# Mutating a nanobody against a Flavobacteriales Big-1 domain protein

The target, a Big-1 domain-containing protein from unclassified Flavobacteriales (possibly one domain of it): MIVSKINKTLLILSVFFLTQCYTEPFFELTVQVFDGNLNPVPDTEVKIEITDIENGNLVSGSIITQSGTTGLDGRVSFSFENKAFVTARACLNTSSGQSSIYMCNESNVYLEENTNKDLSLMLQANNCAYCNL

The starting nanobody: QVQLQESGGGLVQAGGSLRLSCAASGSLSSFFITGWYRQAPGKQRELVAAITSSGETFYANSVKGRFTISRDNAANTVYLQMNSLKPEDTAVYYCNVKKRAGGGKYESYWGQGTQVTVSS

Predicted starting complex, target first:
Amino acid sequence: MIVSKINKTLLILSVFFLTQCYTEPFFELTVQVFDGNLNPVPDTEVKIEITDIENGNLVSGSIITQSGTTGLDGRVSFSFENKAFVTARACLNTSSGQSSIYMCNESNVYLEENTNKDLSLMLQANNCAYCNL
Amino acid sequence: QVQLQESGGGLVQAGGSLRLSCAASGSLSSFFITGWYRQAPGKQRELVAAITSSGETFYANSVKGRFTISRDNAANTVYLQMNSLKPEDTAVYYCNVKKRAGGGKYESYWGQGTQVTVSS
């Protein structure tokens, strides 16, 4: 009777120890946009393109997009649910009059599990055709 | 309608080097991602290395420091320099290019593959 009581108590305690804290993996990117004088640039649109390059069986696929706007410190952050190949594009419309004229930059990053990635984009005047899309 | 031709595979002893080439038909400079994948017998095809149209490169952890991807835009050719080869690098190596297809889509084009065999 005493041994049965002890075994029951030990079984209850071992069930409690099987409960563990589980956290979802995170995949985060912070983009900061600068001008040519290294000043942060607020109110700049940042577009994210996500391409699954890990799957070797695809003949075609979707490019998943996200977008955000930089805050006063020139930053905007994005979260993802899995590792991803990411293209980040900053587009600042500097147009005067009737033409769309952009300052821009782009960069690419591969996001791995449990990573906070920081990406700096310095705006420049060349190779901005993607801003018109 | 992009055709890819891989070359440069073969048999090599462990510790050796090979250079793979992938020539694209149609003179298309609009591939936003180009890469090398490999498939060993009984395994799924896995990413080895990728390079963007702007020249940024990415590598699988198993090949970092040993393999180098590069591209020659004038020749429409992508290269994979493979150094310090190990028996576990034995696989069929496939070239892949990704082209934007409009409407938020991409198309992938695959070569036929080239065999790399690394003997101990």

Numbering is sequential along each chain, not by antibody convention. All structures and binding outcomes here are computed, and none is measured.

The site combines strands and loops. Initially, the binder's CDR2 covers target F85 and N108 to Y110, CDR1 meets target T51 and I53, and CDR3 pairs with the backbone of the target loop from V59 to I63. Mutations are always in the binder, and the starting design is the first lead.

## E56P and E107Y

E56 hydrogen-bonds to target S107 and the N108 backbone, while E107 grazes target V59 and S60. Computed binding goes down, and no reliable pose emerges. Proline cannot make glutamate's hydrogen bonds, which may contribute.

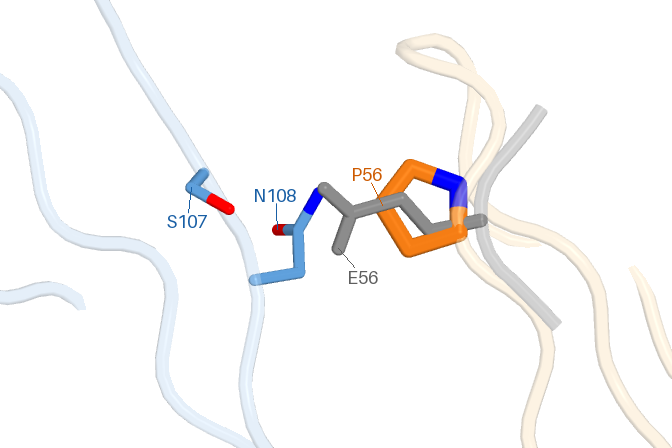
E56P on the lead's pose near target S107 and N108, with old side chains gray, new ones orange and target residues blue. Dashes in these pictures mark polar contacts in a single prediction; some don't hold up in repeat predictions, and the text doesn't count them.

## F32R, G104S and Y106L

F32 rests on target T51 and I63, and G104 pairs with the I63 backbone. Y106 lies across target T51 and S60 to I63, bonding to the G61 backbone. The set is predicted to be deleterious. Placement becomes uncertain, perhaps because T51 and I63 lose their aromatic cover.

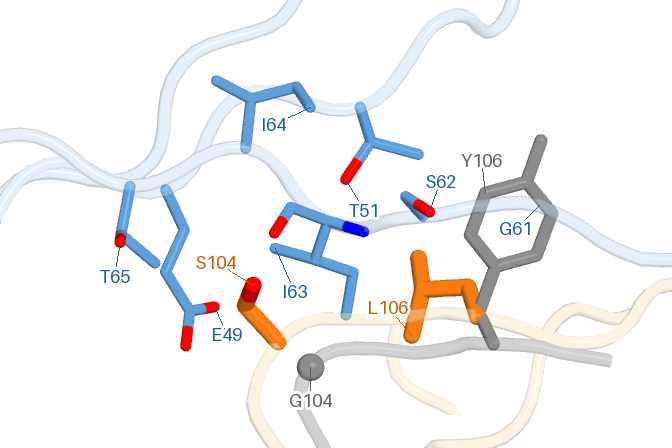
Y106L and G104S on the lead's pose, near target T51, G61 and I63.

## F58A and S108G

F58 contacts target F85, V109 and Y110, while S108 touches target V59 and bonds to its backbone. Predicted binding is improved, and this mutant becomes the current lead. A58 still reaches F85 and Y110, and G108 keeps the backbone bond. Binder A50 and E56 now meet F85, although E56 loses its bond to target S107. Smaller side chains may let the surfaces settle together, but neither mutation is isolated.

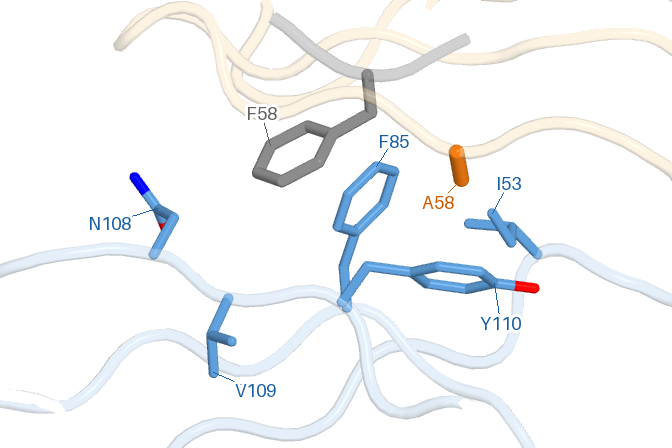
F58A beside target F85, V109 and Y110.

## G104S, Y106L and G108E

All three original residues hydrogen-bond to the target loop's backbone, at I63, G61 and V59 respectively. By the model, the mutant is much less likely to bind, and its position is unresolved. This close pairing may depend on flexible glycines and the tyrosine ring.

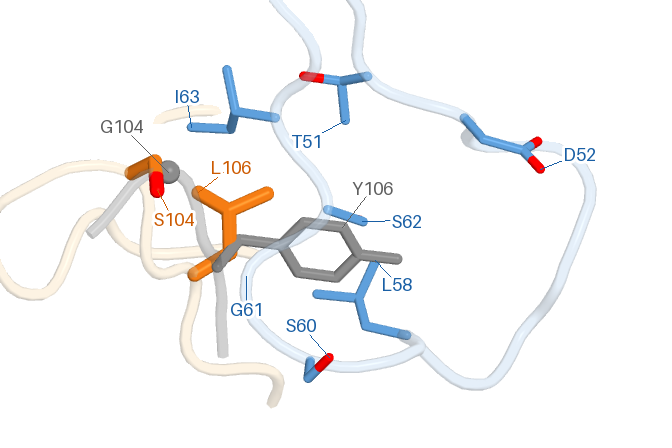
Y106L and G104S near target T51 and S60 to I63.

## T57S and Y106K

T57 brushes target F85 and Y110, and Y106 covers target T51 and the loop. Computed binding drops sharply, with no dependable pose. A flexible, charged lysine is probably a poor substitute for a ring on this uncharged patch.

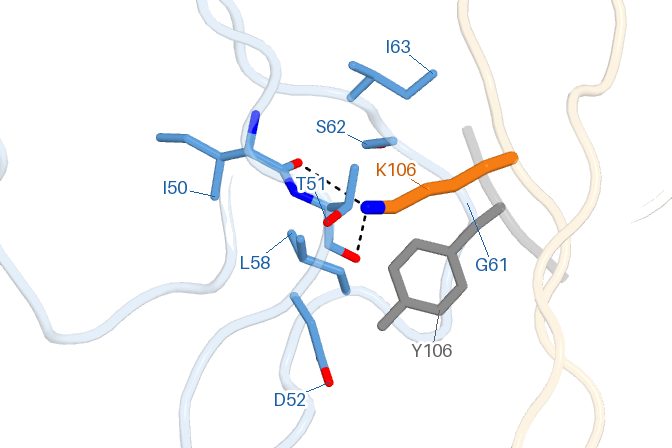
Y106K near target T51, L58 and I63.

## I33Y, R100W and E107T

I33 sits against target T51, I53 and F85, R100 forms a salt bridge with target E49, and E107 is peripheral. The combination is computed to be strongly unfavorable and cannot be placed reliably. Losing the salt bridge or crowding position 33 could be responsible.

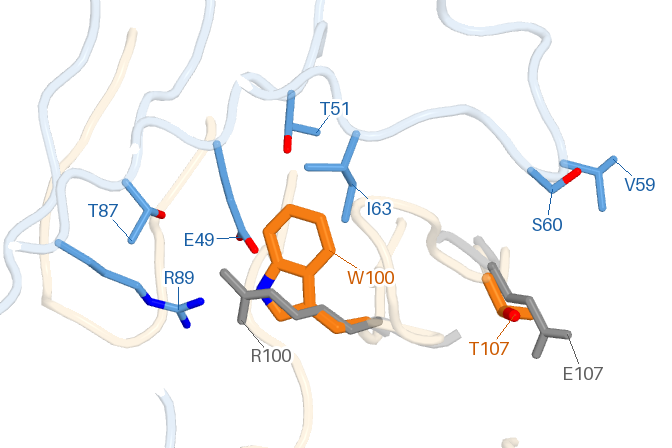
R100W and E107T on the lead's pose, near target E49, R89 and S60.

## I33Y, T57I and K98H

I33 contacts target F85 and its neighbors. T57 skims target F85 and Y110, and K98 skims target T51 and D52. Predicted binding is greatly reduced, and the pose is uncertain. The recurrence of I33Y suggests, without proving, that tyrosine is too bulky here.

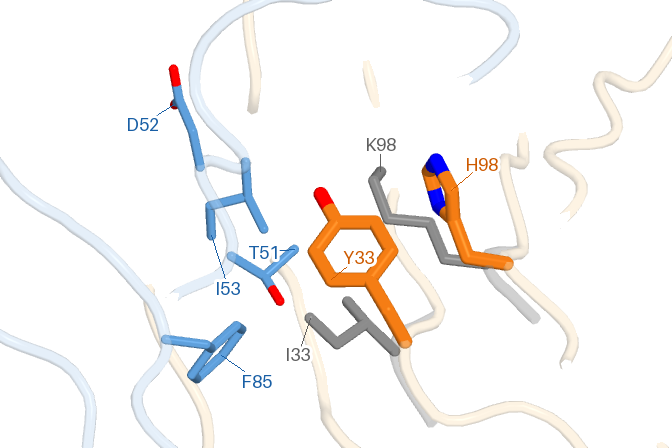
I33Y and K98H on the lead's pose, near target T51, D52, I53 and F85.

## A50H, T52S and T57G

A50 and T52 both lean on target F85, T52 also meets target N108, and T57 makes only glancing contact. The model finds binding far less likely and settles on no pose. Histidine may not fit the space alanine occupies.

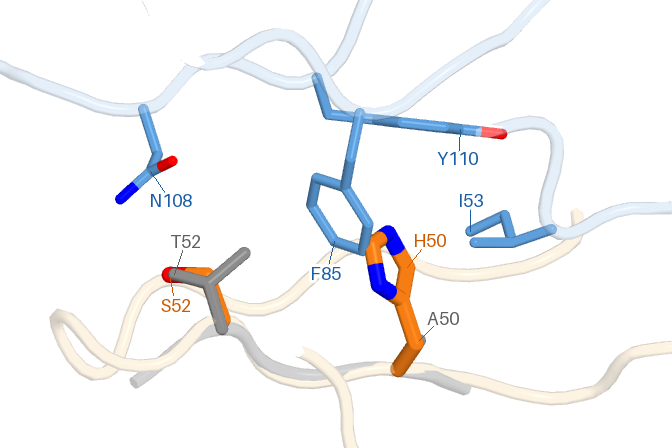
A50H and T52S on the lead's pose, near target F85 and N108.

## T52W, A58F and K98G

T52 touches target F85 and N108, A58 touches target F85 and Y110, and K98 hardly reaches the target. Computed binding rises greatly, making this mutant the current lead.

The pose shifts. W52 spans target F85, N108 and V109, the restored F58 meets target Y110 and E112, and G98 has no steady contact. Binder L47 gains F85 and Y110, and E56 regains target S107, while F32 and I33 leave target T51. Tryptophan's broad ring plausibly suits this largely hydrophobic patch, though the three mutations share the credit.

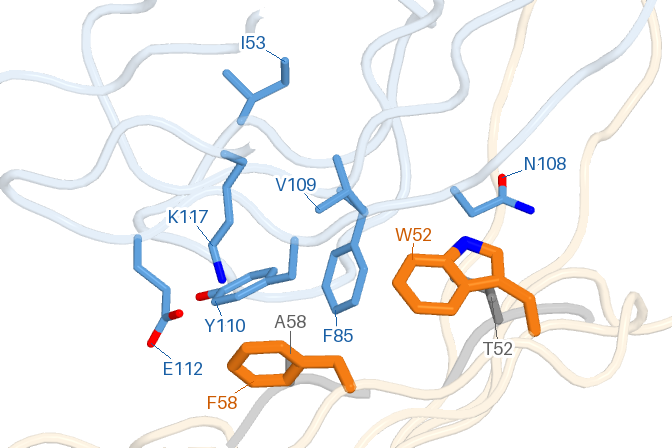
T52W and A58F near target F85, N108, V109, Y110 and E112.

## W52H and Y106W

W52 covers the target's F85 patch. Y106 now lies on target T51, L58 and I63, still bonded to the G61 backbone. The pair is predicted to be highly deleterious, leaving no trustworthy pose. The smaller, more polar histidine may cover F85 poorly, but its effect cannot be separated from Y106W.

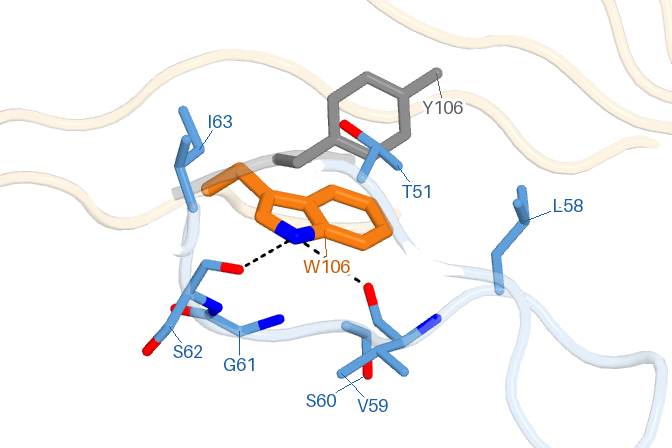
Y106W near target T51, L58 and I63.

## E56D, G104F and K105L

E56 hydrogen-bonds to target S107 and N108, G104 pairs with the target's I63 backbone, and K105 grazes that loop. Predicted binding is reduced. F104 keeps the backbone bond and L105 remains marginal. D56 holds N108 but loses S107, probably because aspartate is shorter.

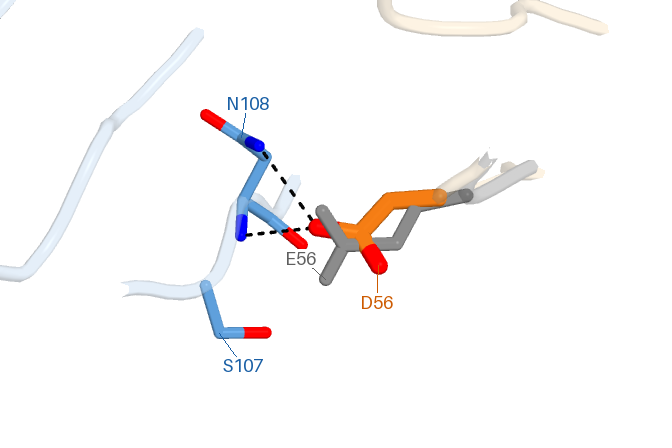
E56D beside target S107 and N108.

## F58M, G104Y and Y106E

F58 rests on target Y110 and E112, while G104 and Y106 hold the target loop. Computed binding falls steeply. The pose moves, M58 keeps only Y110, and neither Y104 nor E106 makes steady contact. Binder G108 also loses its bond to target S60. A carboxylate facing target L58 and I63 may help dislodge CDR3.

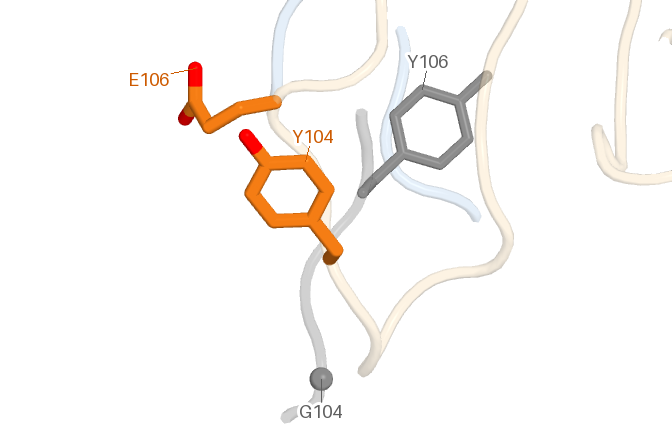
Y106E and G104Y, with the old binder laid onto the new pose and no target residue close enough to draw.

## A50E, N96D and E107R

A50 abuts target F85, N96 hydrogen-bonds to the target's L58 backbone, and E107 just reaches target S60. The result is computed to be very unfavorable, with no clear placement. Burying a charge against F85 is likely costly, and aspartate lacks asparagine's hydrogen-bond donor.

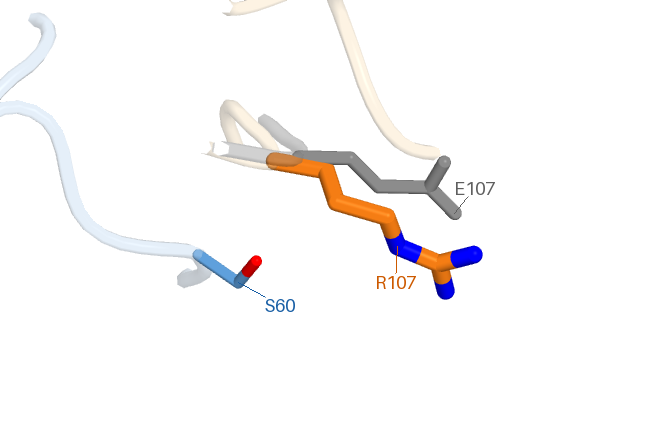
E107R on the lead's pose, near target S60.

## W52R, S54H and N96L

W52 lies over target F85, N108 and V109, S54 brushes N108, and N96 bonds to target L58. This mutant is much less likely to bind, by the model, and its pose is undetermined. Arginine brings charge to a hydrophobic patch and leucine's side chain cannot hydrogen-bond, so either may contribute.

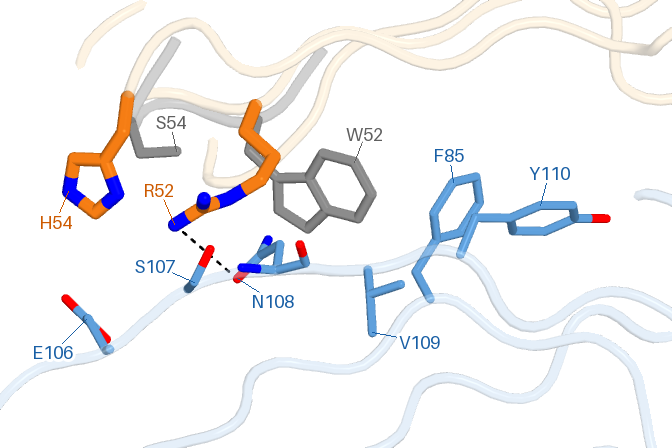
W52R and S54H near target F85 and E106 to Y110.

## E56Y and G108A

E56 bonds to target S107 and N108, and G108 to target S60. Predicted binding is sharply reduced. Y56 keeps the N108 backbone bond and touches target V109, but loses the other hydrogen bonds. A108 retains its bond and adds contact with target L58 and V59, while binder A50 leaves F85. The extra packing apparently does not replace glutamate's polar contacts, though the contacts do not fully explain so large a drop.

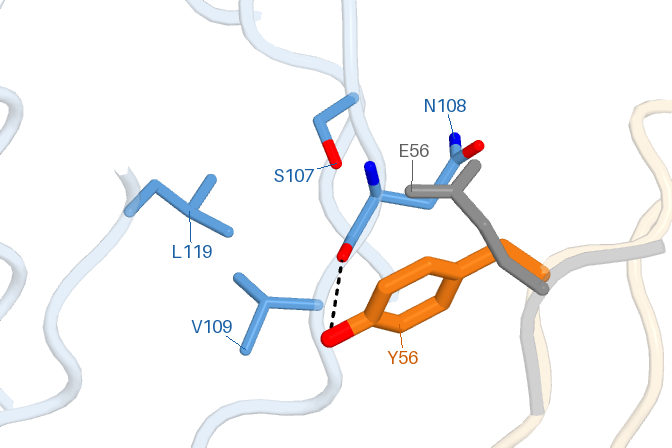
E56Y near target S107, N108 and V109.

## S54L, E56T and Y106W

S54 grazes target N108, E56 bonds to target S107 and N108, and Y106 covers target T51, L58 and I63. Computed binding goes down. W106 preserves tyrosine's contacts and L54 remains peripheral, but T56 scarcely reaches N108. The lost hydrogen bonds at position 56 are the likeliest cause.

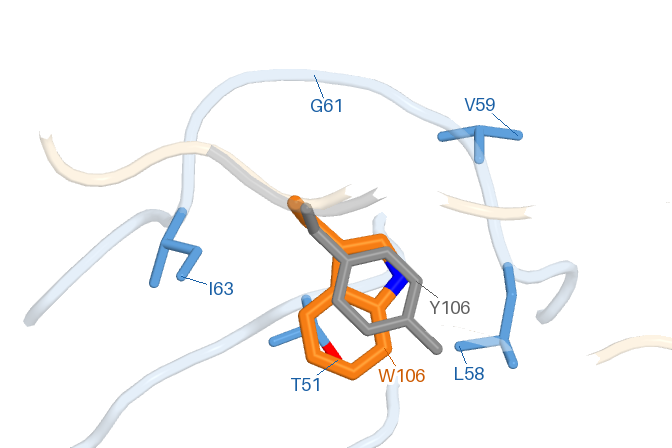
Y106W near target T51, L58, G61 and I63.

## What this target wants from a binder

The best design carries T52W, K98G and S108G, with position 58 back to phenylalanine. Its modelled interface is confident, and its predicted binding is far better than the starting design's.

Final sequence: QVQLQESGGGLVQAGGSLRLSCAASGSLSSFFITGWYRQAPGKQRELVAAIWSSGETFYANSVKGRFTISRDNAANTVYLQMNSLKPEDTAVYYCNVGKRAGGGKYEGYWGQGTQVTVSS

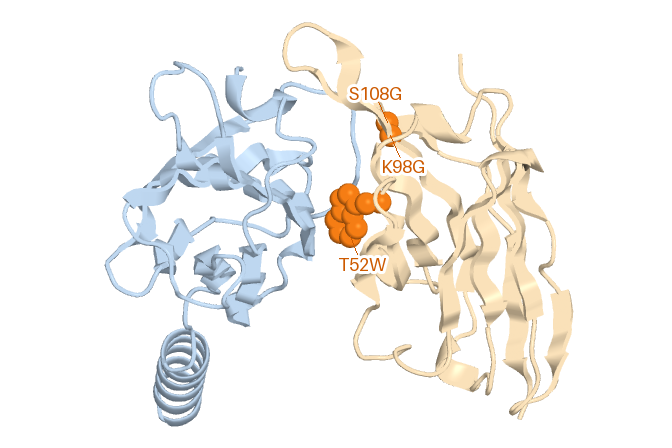
The final complex, with the target pale blue, the binder pale orange and side chains that differ from the start as orange spheres.

The predictions favor hydrophobic cover for target F85, V109 and Y110, supplied by binder W52, F58, L47, I33 and a small A50. Beside that patch, they favor glutamate at binder position 56, long enough to hydrogen-bond to both target S107 and N108.

Along the target's L58 to I63 loop, they favor backbone-directed hydrogen bonds from binder Y37, N96, G104, Y106 and G108, with an aromatic ring at 106 over target T51, L58 and I63. Binder R100 adds a salt bridge to target E49, despite the like charge of nearby target R89.

The models argue against charge at binder positions 50, 52 or 106, added bulk at 33 or 50, and replacing E56. Because every mutant combines mutations, these preferences for individual positions remain inferences.